Engineer: What surface does the binder cover on this DUF2780 domain-containing protein? The target sequence is MKTITRLLSTLALCALTIHTAQAFDLGKYTNKANEAISGGSTGSSQLLSLGTNLLKSFQGNEQATNAAKGLIKSFNAEHDLGVFNYYDQIKAAGLKPSQVQTWNDVKNPLSAIILERNFDFKESGLSDLVSKASGALQNNDSTSASNYLGQLKDAASLTSGQQLLLQKIQSNLFPVK

The starting binder, 65 residues long, is MMSEEEFDKRLEELAEKLIDLIKKSPKGSPARKRYISQLITFLAMVIAQTADELEEMFEELEKDL

The two are predicted to dock like this:
């Protein structure tokens, strides 16, 4: 209690003077975070890696940065349909070419996290399709991902929520310009 | 009053505390899941250099302690 209160008071004072984290060793703490998360929540290490890459690339673009922050918060809250609203905001953020490239590198691996946590089937054939679609998304193989997602849509009895999530994943598969 | 080095040191102390809380929390527990989410958000906000959201996150963490 006292330690957290002192840290909070210190940070409130620093916010009034507008500090930046110039000497913070992001690499060290990203590594320590991955070690602590390892074997825990599905997709948390991937969200950390993809999210930090996205925010690094989006620096200097306030609209894109705000959308990426919302995306990370929605992922953490498991508001998976809400994540795709931030996909839309990122696409509308006026990305420069390097930021477009990062977004095209990151969006399908991010969608794989949503696929894995919303499509858990006991039938081995359906479970294999999900694994193949997830692997294709993680590898940015948009054509293979489109095929596997289409097969999943045809073969499984999906809830309306699952159907909408698949539609959102499919509509974001191919590179944006 | 506070140097950039002191500010960065405080951020490191909070990162270490969050990591420790994760390690001490039972696997699969709601508390562990919350600490993981807070750590991801913390690192994202450090990268985005968003002091206001760092303060909000620290206030939420304090409720758990």
């Amino acid at each position: 209690m006292k330690t957290i209160t002192r840290l909070l008071s210190t940070l409130a004072l620093c916010a009034l003077t507008i500090h930046t984290a110039q000497a913070f060793d992001l690499g060290k703490y990203t590594n320590k975070a991955n070690e602590a998360i390892s074997g825990g929540s599905t997709g948390s290490s991937q969200l950390l890696s993809l999210g930090t890459n996205l925010l690094k690339s989006f620096q200097g673009n306030e609209q894109a940065t705000n959308a990426a922050k919302g995306l990370i918060k929605s992922f953490n809250a498991e508001h998976d349909l809400g994540v795709f609203n931030y996909y839309d905001q990122i696409k509308a953020a006026g990305l420069k070419p390097s930021q477009v490239q990062t977004w095209n590198d990151v969006k399908n691996p991010l969608s794989a996290i949503i696929l894995e946590r919303n499509f858990d089937f006991k039938e081995s054939g359906l479970s294999d399709l999900v694994s193949k679609a997830s692997g294709a998304l993680q590898n940015n193989d948009s054509t293979s991902a489109s095929n596997y997602l289409g097969q999943l849509k045809d073969a499984a009895s999906l809830t309306s929520g699952q159907q909408l999530l698949l539609q959102k994943i499919q509509s974001n598969l191919f590179p944006v310009k | 009053m506070m140097s950039e080095e002191e500010f960065d040191k405080r951020l490191e102390e909070l990162a270490e505390k969050l990591i420790d809380l994760i390690k001490k929390s039972p696997k699969g527990s709601p508390a562990r899941k919350r600490y993981i989410s807070q750590l991801i958000t913390f690192l994202a906000m450090v990268i985005a250099q968003t002091a206001d959201e760092l303060e909000e996150m620290f206030e939420e963490l304090e409720k758990d302690l």

Analyst: Its three helices cover a largely nonpolar surface: the target's N-terminal helix, the loop holding Phe24, and later helices bearing Tyr29, Leu48 and several lysines. All structures and outcomes here are computed, with no lab measurement behind them. Each variant is compared with the baseline, the best design so far.

Engineer: I'm worried the binder edit Lys23Glu might wreck binding. Should I be?

Analyst: Yes, binding is predicted to worsen. Lys23, in the first helix, only grazes target Ala36, yet reversing its charge leaves no reliable pose. That faint contact doesn't explain the loss.

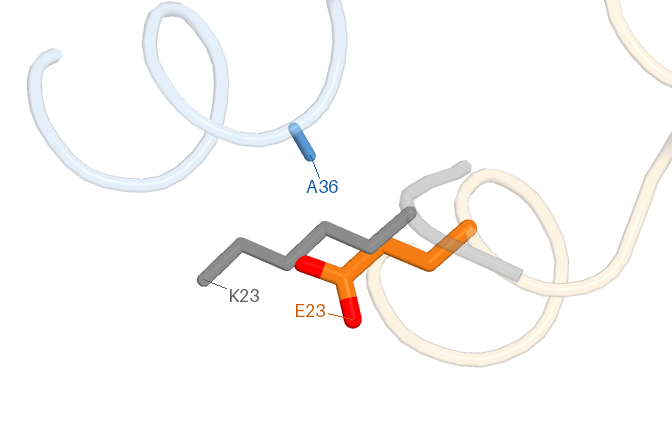
Lys23Glu near target Ala36, with the old side chain gray, the new one orange and target residues blue. Dashes in these pictures mark polar contacts in a single prediction; a bond that most other predictions lack is treated as absent in the text.

Engineer: In which direction does Glu12Met push binding?

Analyst: Sharply downward, in the prediction. Glu12, also in the first helix, lies against target Phe24 and Tyr29. Methionine might seem suited to those rings, but the complex becomes uncertain, so the carboxylate may matter in ways the contacts don't show.

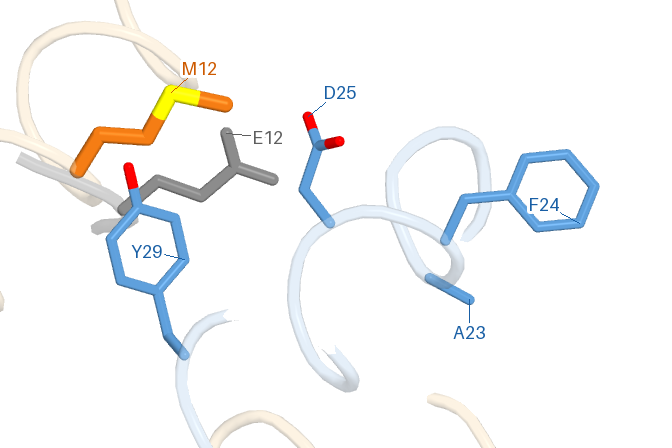
Glu12Met with target Ala23, Phe24, Asp25 and Tyr29.

Engineer: Does Ile47Trp weaken or strengthen the association?

Analyst: It is predicted to weaken it. Ile47, in the loop after the second helix, nestles among target Leu26, Thr52, Leu55 and Lys56, and its backbone hydrogen-bonds to Gln59. Tryptophan yields no dependable pose, probably because its ring overfills that space.

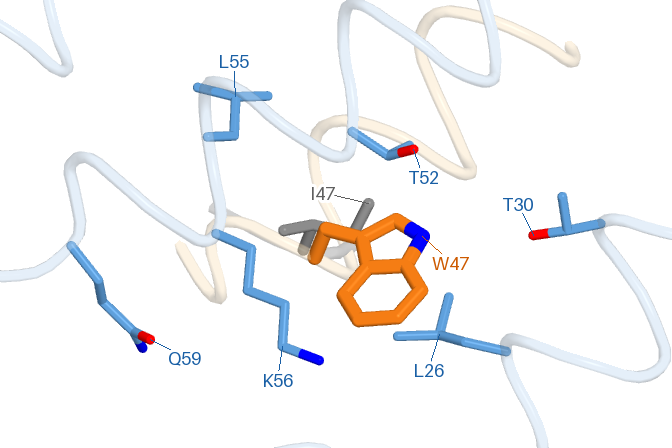
Ile47Trp among target Leu26, Thr52, Leu55, Lys56 and Gln59.

Engineer: If Glu53Ile were the only difference from the baseline, would binding remain the same?

Analyst: No, it is expected to decrease. Glu53, in the third helix, forms salt bridges with target Lys69 and Lys73. Isoleucine cannot pair with either charge, which may be why the binder's placement becomes doubtful.

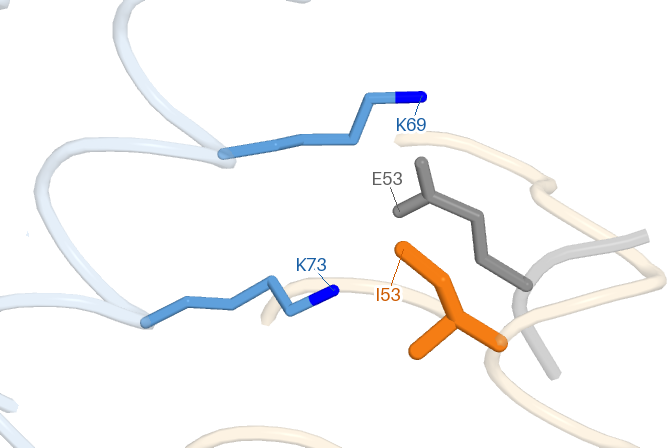
Glu53Ile beside target Lys69 and Lys73.

Engineer: Does binding survive Phe7Leu intact?

Analyst: No, modelled binding weakens. In the first helix, Phe7 spans target Leu11, Cys14 and Thr20, whereas leucine reaches only Thr20. Binder Ser37 also loses its backbone hydrogen bond to target Asn76. The shorter, branched side chain seems a poorer fit.

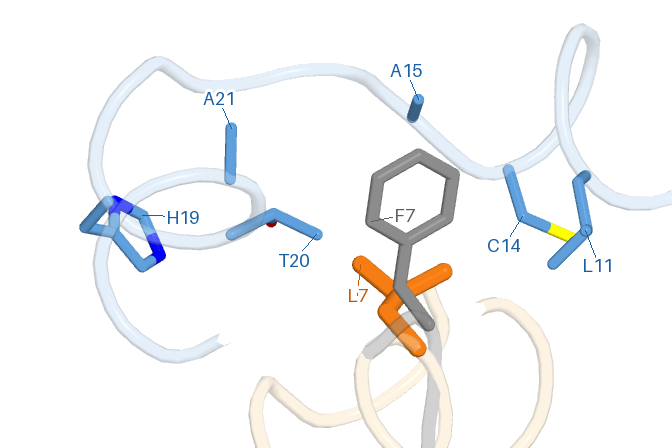
Phe7Leu with target Leu11, Cys14, His19 and Thr20.

Engineer: Should I worry about Leu39Tyr?

Analyst: Yes, predicted binding is far worse. Leu39, in the second helix, rests on target Ala33, and with tyrosine no convincing pose emerges. A large ring with a polar tip is probably hard to fit against that small nonpolar residue.

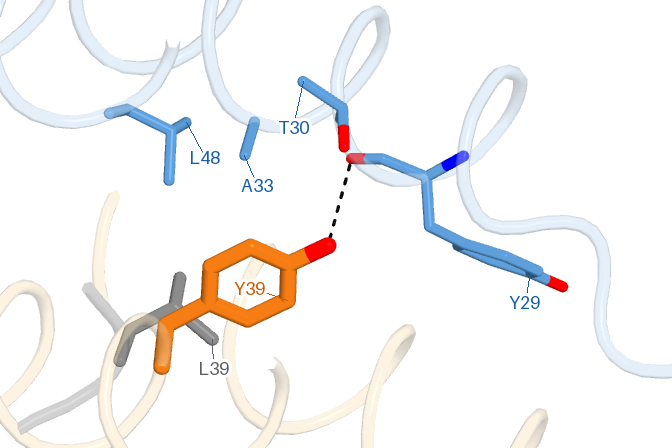
Leu39Tyr near target Tyr29, Thr30, Ala33 and Leu48.

Engineer: Which way does Glu55Gln move binding?

Analyst: Nowhere much, by the prediction. Glu55, in the third helix, touches target Ala12, while glutamine just brushes Leu13. With no salt bridge to lose, the charge appears dispensable. The starting design remains the baseline.

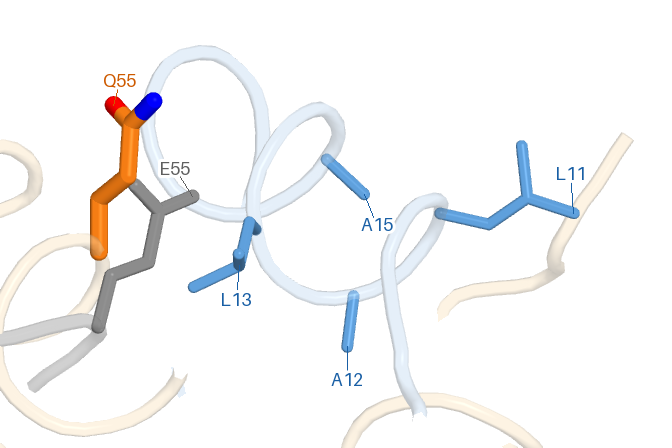
Glu55Gln near target Ala12 and Leu13.

Engineer: Does Phe58Leu loosen or tighten the association?

Analyst: Neither, as modelled. Phe58, in the third helix, hardly reaches target Leu8, and leucine makes no lasting contact. The ring seems to contribute little in this pose. The edit isn't kept.

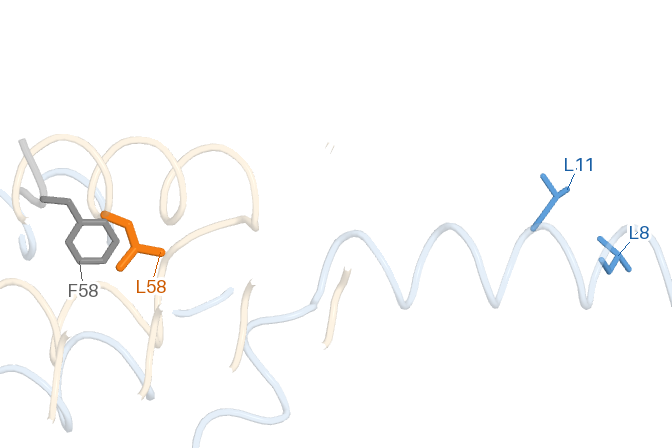
Phe58Leu near target Leu8 and Leu11.

Engineer: With Leu39Ile as the only change, would binding stay the same?

Analyst: No, it is predicted to increase. Isoleucine keeps the contact with target Ala33, and binder Ile19 now reaches that alanine too. Given the tyrosine result, this site seems to prefer a compact aliphatic side chain, and branching nearer the backbone may help its neighbors settle. This becomes the baseline.

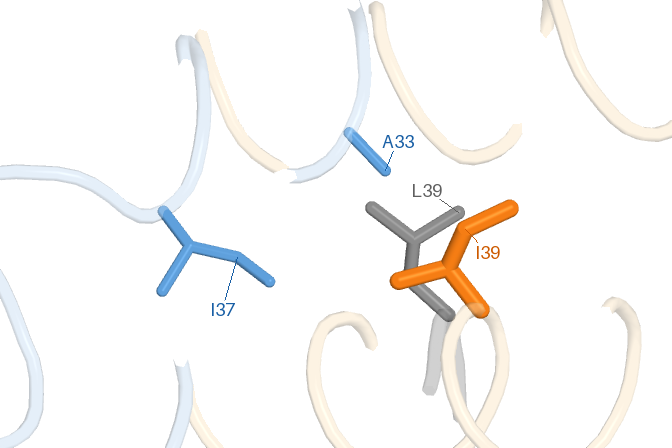
Leu39Ile beside target Ala33 and Ile37.

Engineer: Does binding come through Lys27Glu + Ser37Lys + Ala44Thr + Ala51Pro intact?

Analyst: Yes, and it improves in the prediction. In the first loop, Lys27 skims target Gly39, while glutamate settles on Gly40. In the second helix, Lys37 keeps serine's contacts with target Asn76 and adds a hydrogen bond to its backbone. Ala44 scarcely meets target Leu55 and Ile72, whereas threonine sits against Gly51 and Thr52, plausibly filling the room beside the glycine.

Near the start of the third helix, where proline is often tolerated, position 51 trades target Ala15 for Ile18. Some contacts go, including binder Lys33's salt bridge to target Glu78. No single edit can be credited, and all four join the baseline.

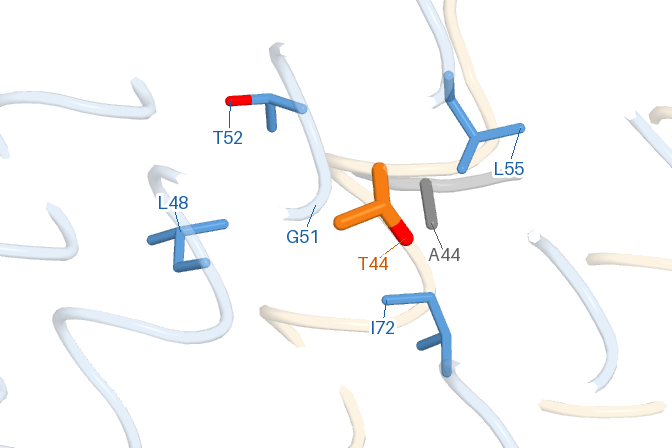
Ala44Thr among target Leu48, Gly51, Thr52, Leu55 and Ile72.

Engineer: Could Phe7Met wreck binding?

Analyst: No, it seems to leave predicted binding alone. Phe7 now touches target Leu11, Cys14, Ala15, His19 and Thr20. Methionine holds none of them steadily, but the pose shifts and contacts form elsewhere, such as binder Thr44 with target Leu48. These may compensate, so the earlier leucine result doesn't mean a ring is essential. Phe7 stays.

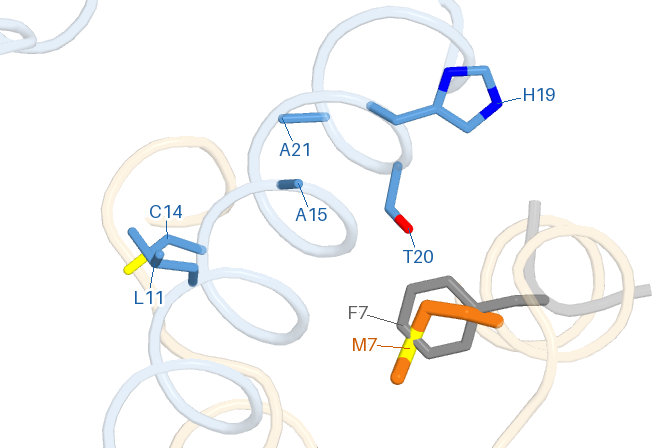
Phe7Met with target Leu11, Cys14, Ala15, His19 and Thr20.

Engineer: Where does Glu16Ile + Ile22Tyr + Phe42Lys + Leu54Phe push binding?

Analyst: Far downward, as computed, with no trustworthy pose. In the baseline's first helix, Glu16 hydrogen-bonds to target Tyr29 and pairs with Lys32, neither of which isoleucine can do, and Ile22 meets target Ala36. Phe42, in the second helix, lies on target Phe24, and Leu54, in the third, on Thr20. Lost polar bonds, added bulk or a charge beside Phe24 could each be responsible.

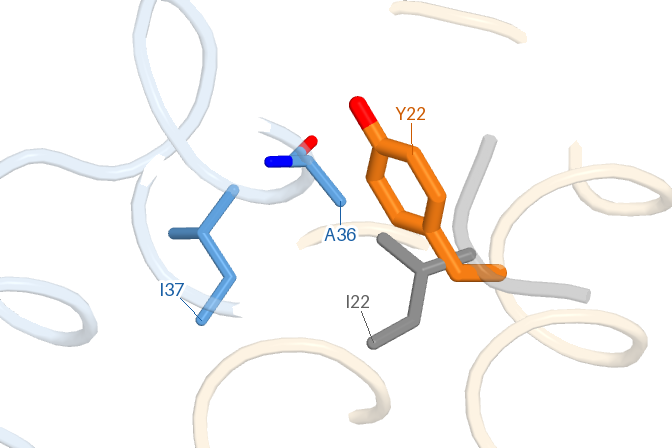
Ile22Tyr near target Ala36 and Ile37, with the variant laid onto the earlier design's pose.

Engineer: Does Glu4Tyr + Leu11Met + Glu27His + Leu65Phe weaken or strengthen the association?

Analyst: It weakens the modelled association, and the pose moves. In the first helix, Tyr4 gains packing on target Leu16 and Thr20, where glutamate made only glancing contacts. But binder Leu11 touches target Leu11, Ala21 and Phe24, and methionine keeps only Phe24. His27 merely skims the glycine loop, and terminal Phe65 gives up leucine's hold on target Thr5 and Leu8. The lost packing may outweigh the gain, though the edits can't be separated.

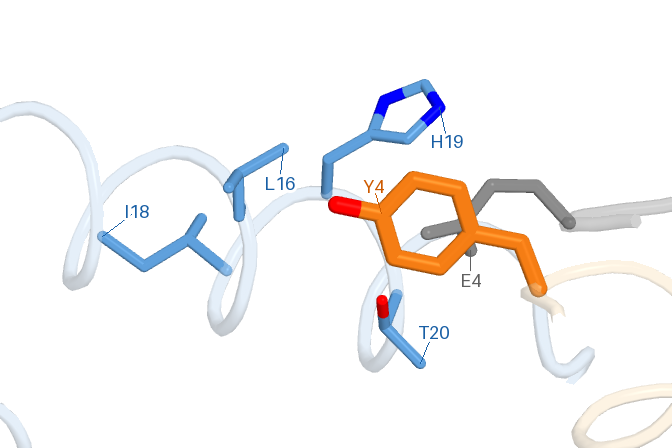
Glu4Tyr near target Leu16, Ile18, His19 and Thr20.

Engineer: If Glu13Arg + Tyr35Phe + Glu55Lys + Phe58Trp were the only differences, would binding hold level?

Analyst: No, it is expected to fall. In this baseline, Glu13 in the first helix grazes target Leu7, Tyr35 in the second touches Met1, and Glu55 meets Leu16. Phe58 now covers target Leu8, Leu11, Ala12 and Ala15. None of the replacements keeps a steady contact, suggesting a looser hold on the target's N-terminal helix, with no single edit to blame.

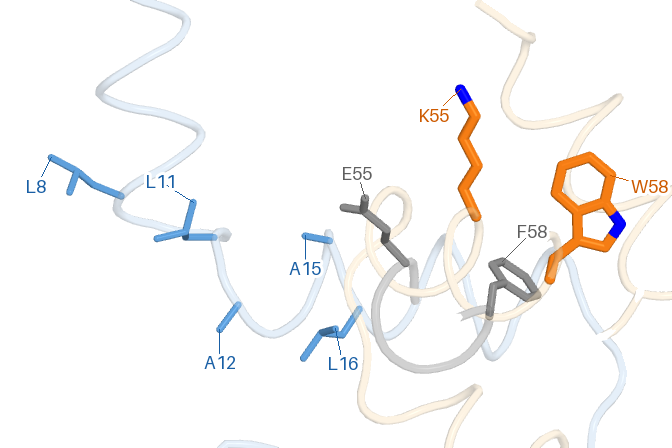
Phe58Trp and Glu55Lys near target Leu8, Leu11, Ala12, Ala15 and Leu16.

Engineer: Does binding survive Leu43Phe intact?

Analyst: No, it is predicted to weaken. Leu43, in the second helix, sits among target Phe24, Leu26, Tyr29 and Leu48. Phenylalanine keeps those and adds Thr30 and Ala33, but binder Leu14, Lys17 and Thr44 lose their contacts with target Leu7, Thr3 and Gly51, respectively. The ring may gain local contacts at the expense of the overall fit.

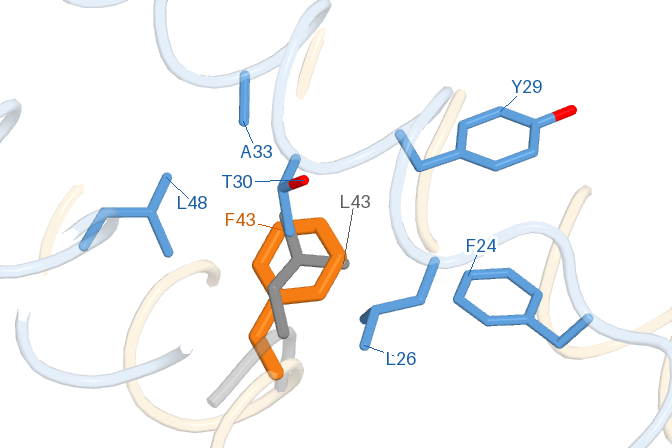
Leu43Phe among target Phe24, Leu26, Tyr29, Thr30, Ala33 and Leu48.

Engineer: I'm uneasy about Leu54Tyr. Should I be?

Analyst: No, computed binding is about the same. Tyrosine drops leucine's contact with target Thr20, while the backbone of binder Ala48 gains a hydrogen bond to target Lys69. The Thr20 contact seems expendable or offset. The baseline stands.

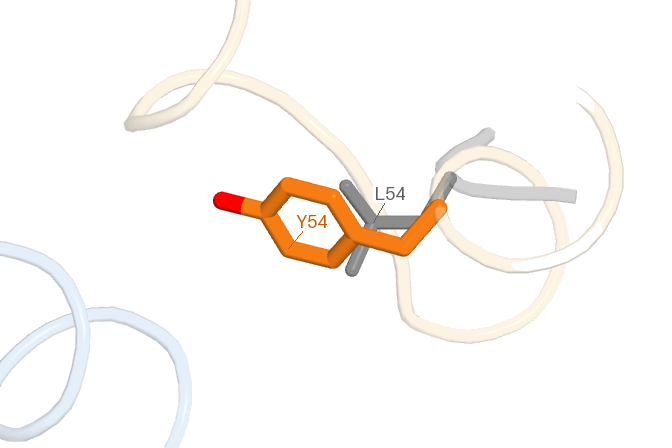
Leu54Tyr, with the old binder laid onto the new pose and no target residue close enough to be drawn.

Engineer: In which direction does Phe42Trp push binding?

Analyst: Steeply downward, in the prediction. Tryptophan loses phenylalanine's contact with target Phe24, the pose shifts, and binder Met2 and Phe7 both leave target Cys14. Being aromatic is apparently not enough here, and the larger ring probably doesn't fit.

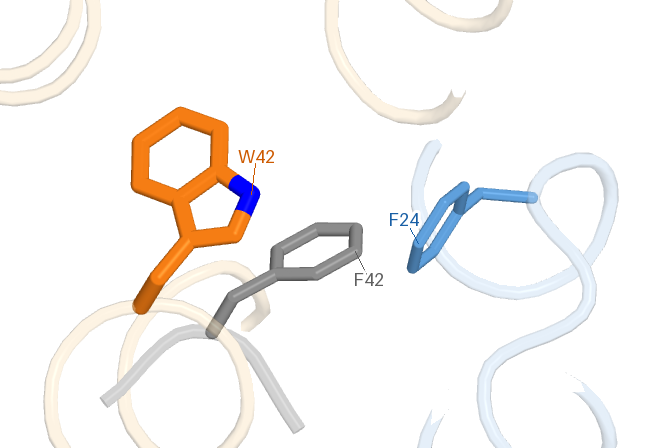
Phe42Trp beside target Phe24.

Engineer: Which design comes out best overall?

Analyst: The one carrying Lys27Glu + Ser37Lys + Leu39Ile + Ala44Thr + Ala51Pro. It is predicted to bind far better than the start, with a confidently modelled interface. Its sequence is MMSEEEFDKRLEELAEKLIDLIKKSPEGSPARKRYIKQIITFLTMVIAQTPDELEEMFEELEKDL

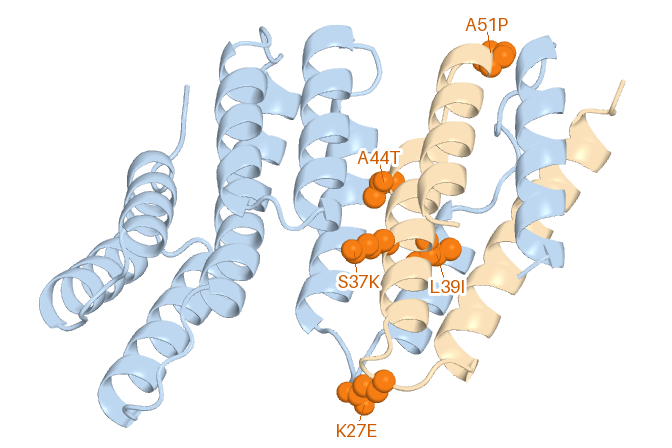
The whole final complex, with the target pale blue, the binder pale orange and side chains that differ from the start as orange spheres.

Engineer: So what does this target want from a binder?

Analyst: The predictions favor closely fitted nonpolar side chains: binder Phe42 and Leu43 around target Phe24, Ile39 against target Ala33, and Ile47 by target Leu26 and Leu55. Larger rings fare worse at all four positions. Binder Phe7 covers the end of the target's N-terminal helix, where leucine does worse and methionine gains nothing.

They also favor keeping binder Glu53 opposite target Lys69, Glu12 beside target Phe24 and Tyr29, and Lys23. Binder Glu16 pairs with target Lys32, though it is never changed alone, and Glu27, Lys37, Thr44 and Pro51 are supported only as a set. Binder positions 54 and 55 tolerate the single edits tried. Avoid making the interface glutamates at 12 and 53 nonpolar, reversing the charge at 23, or adding bulk just to gain contacts.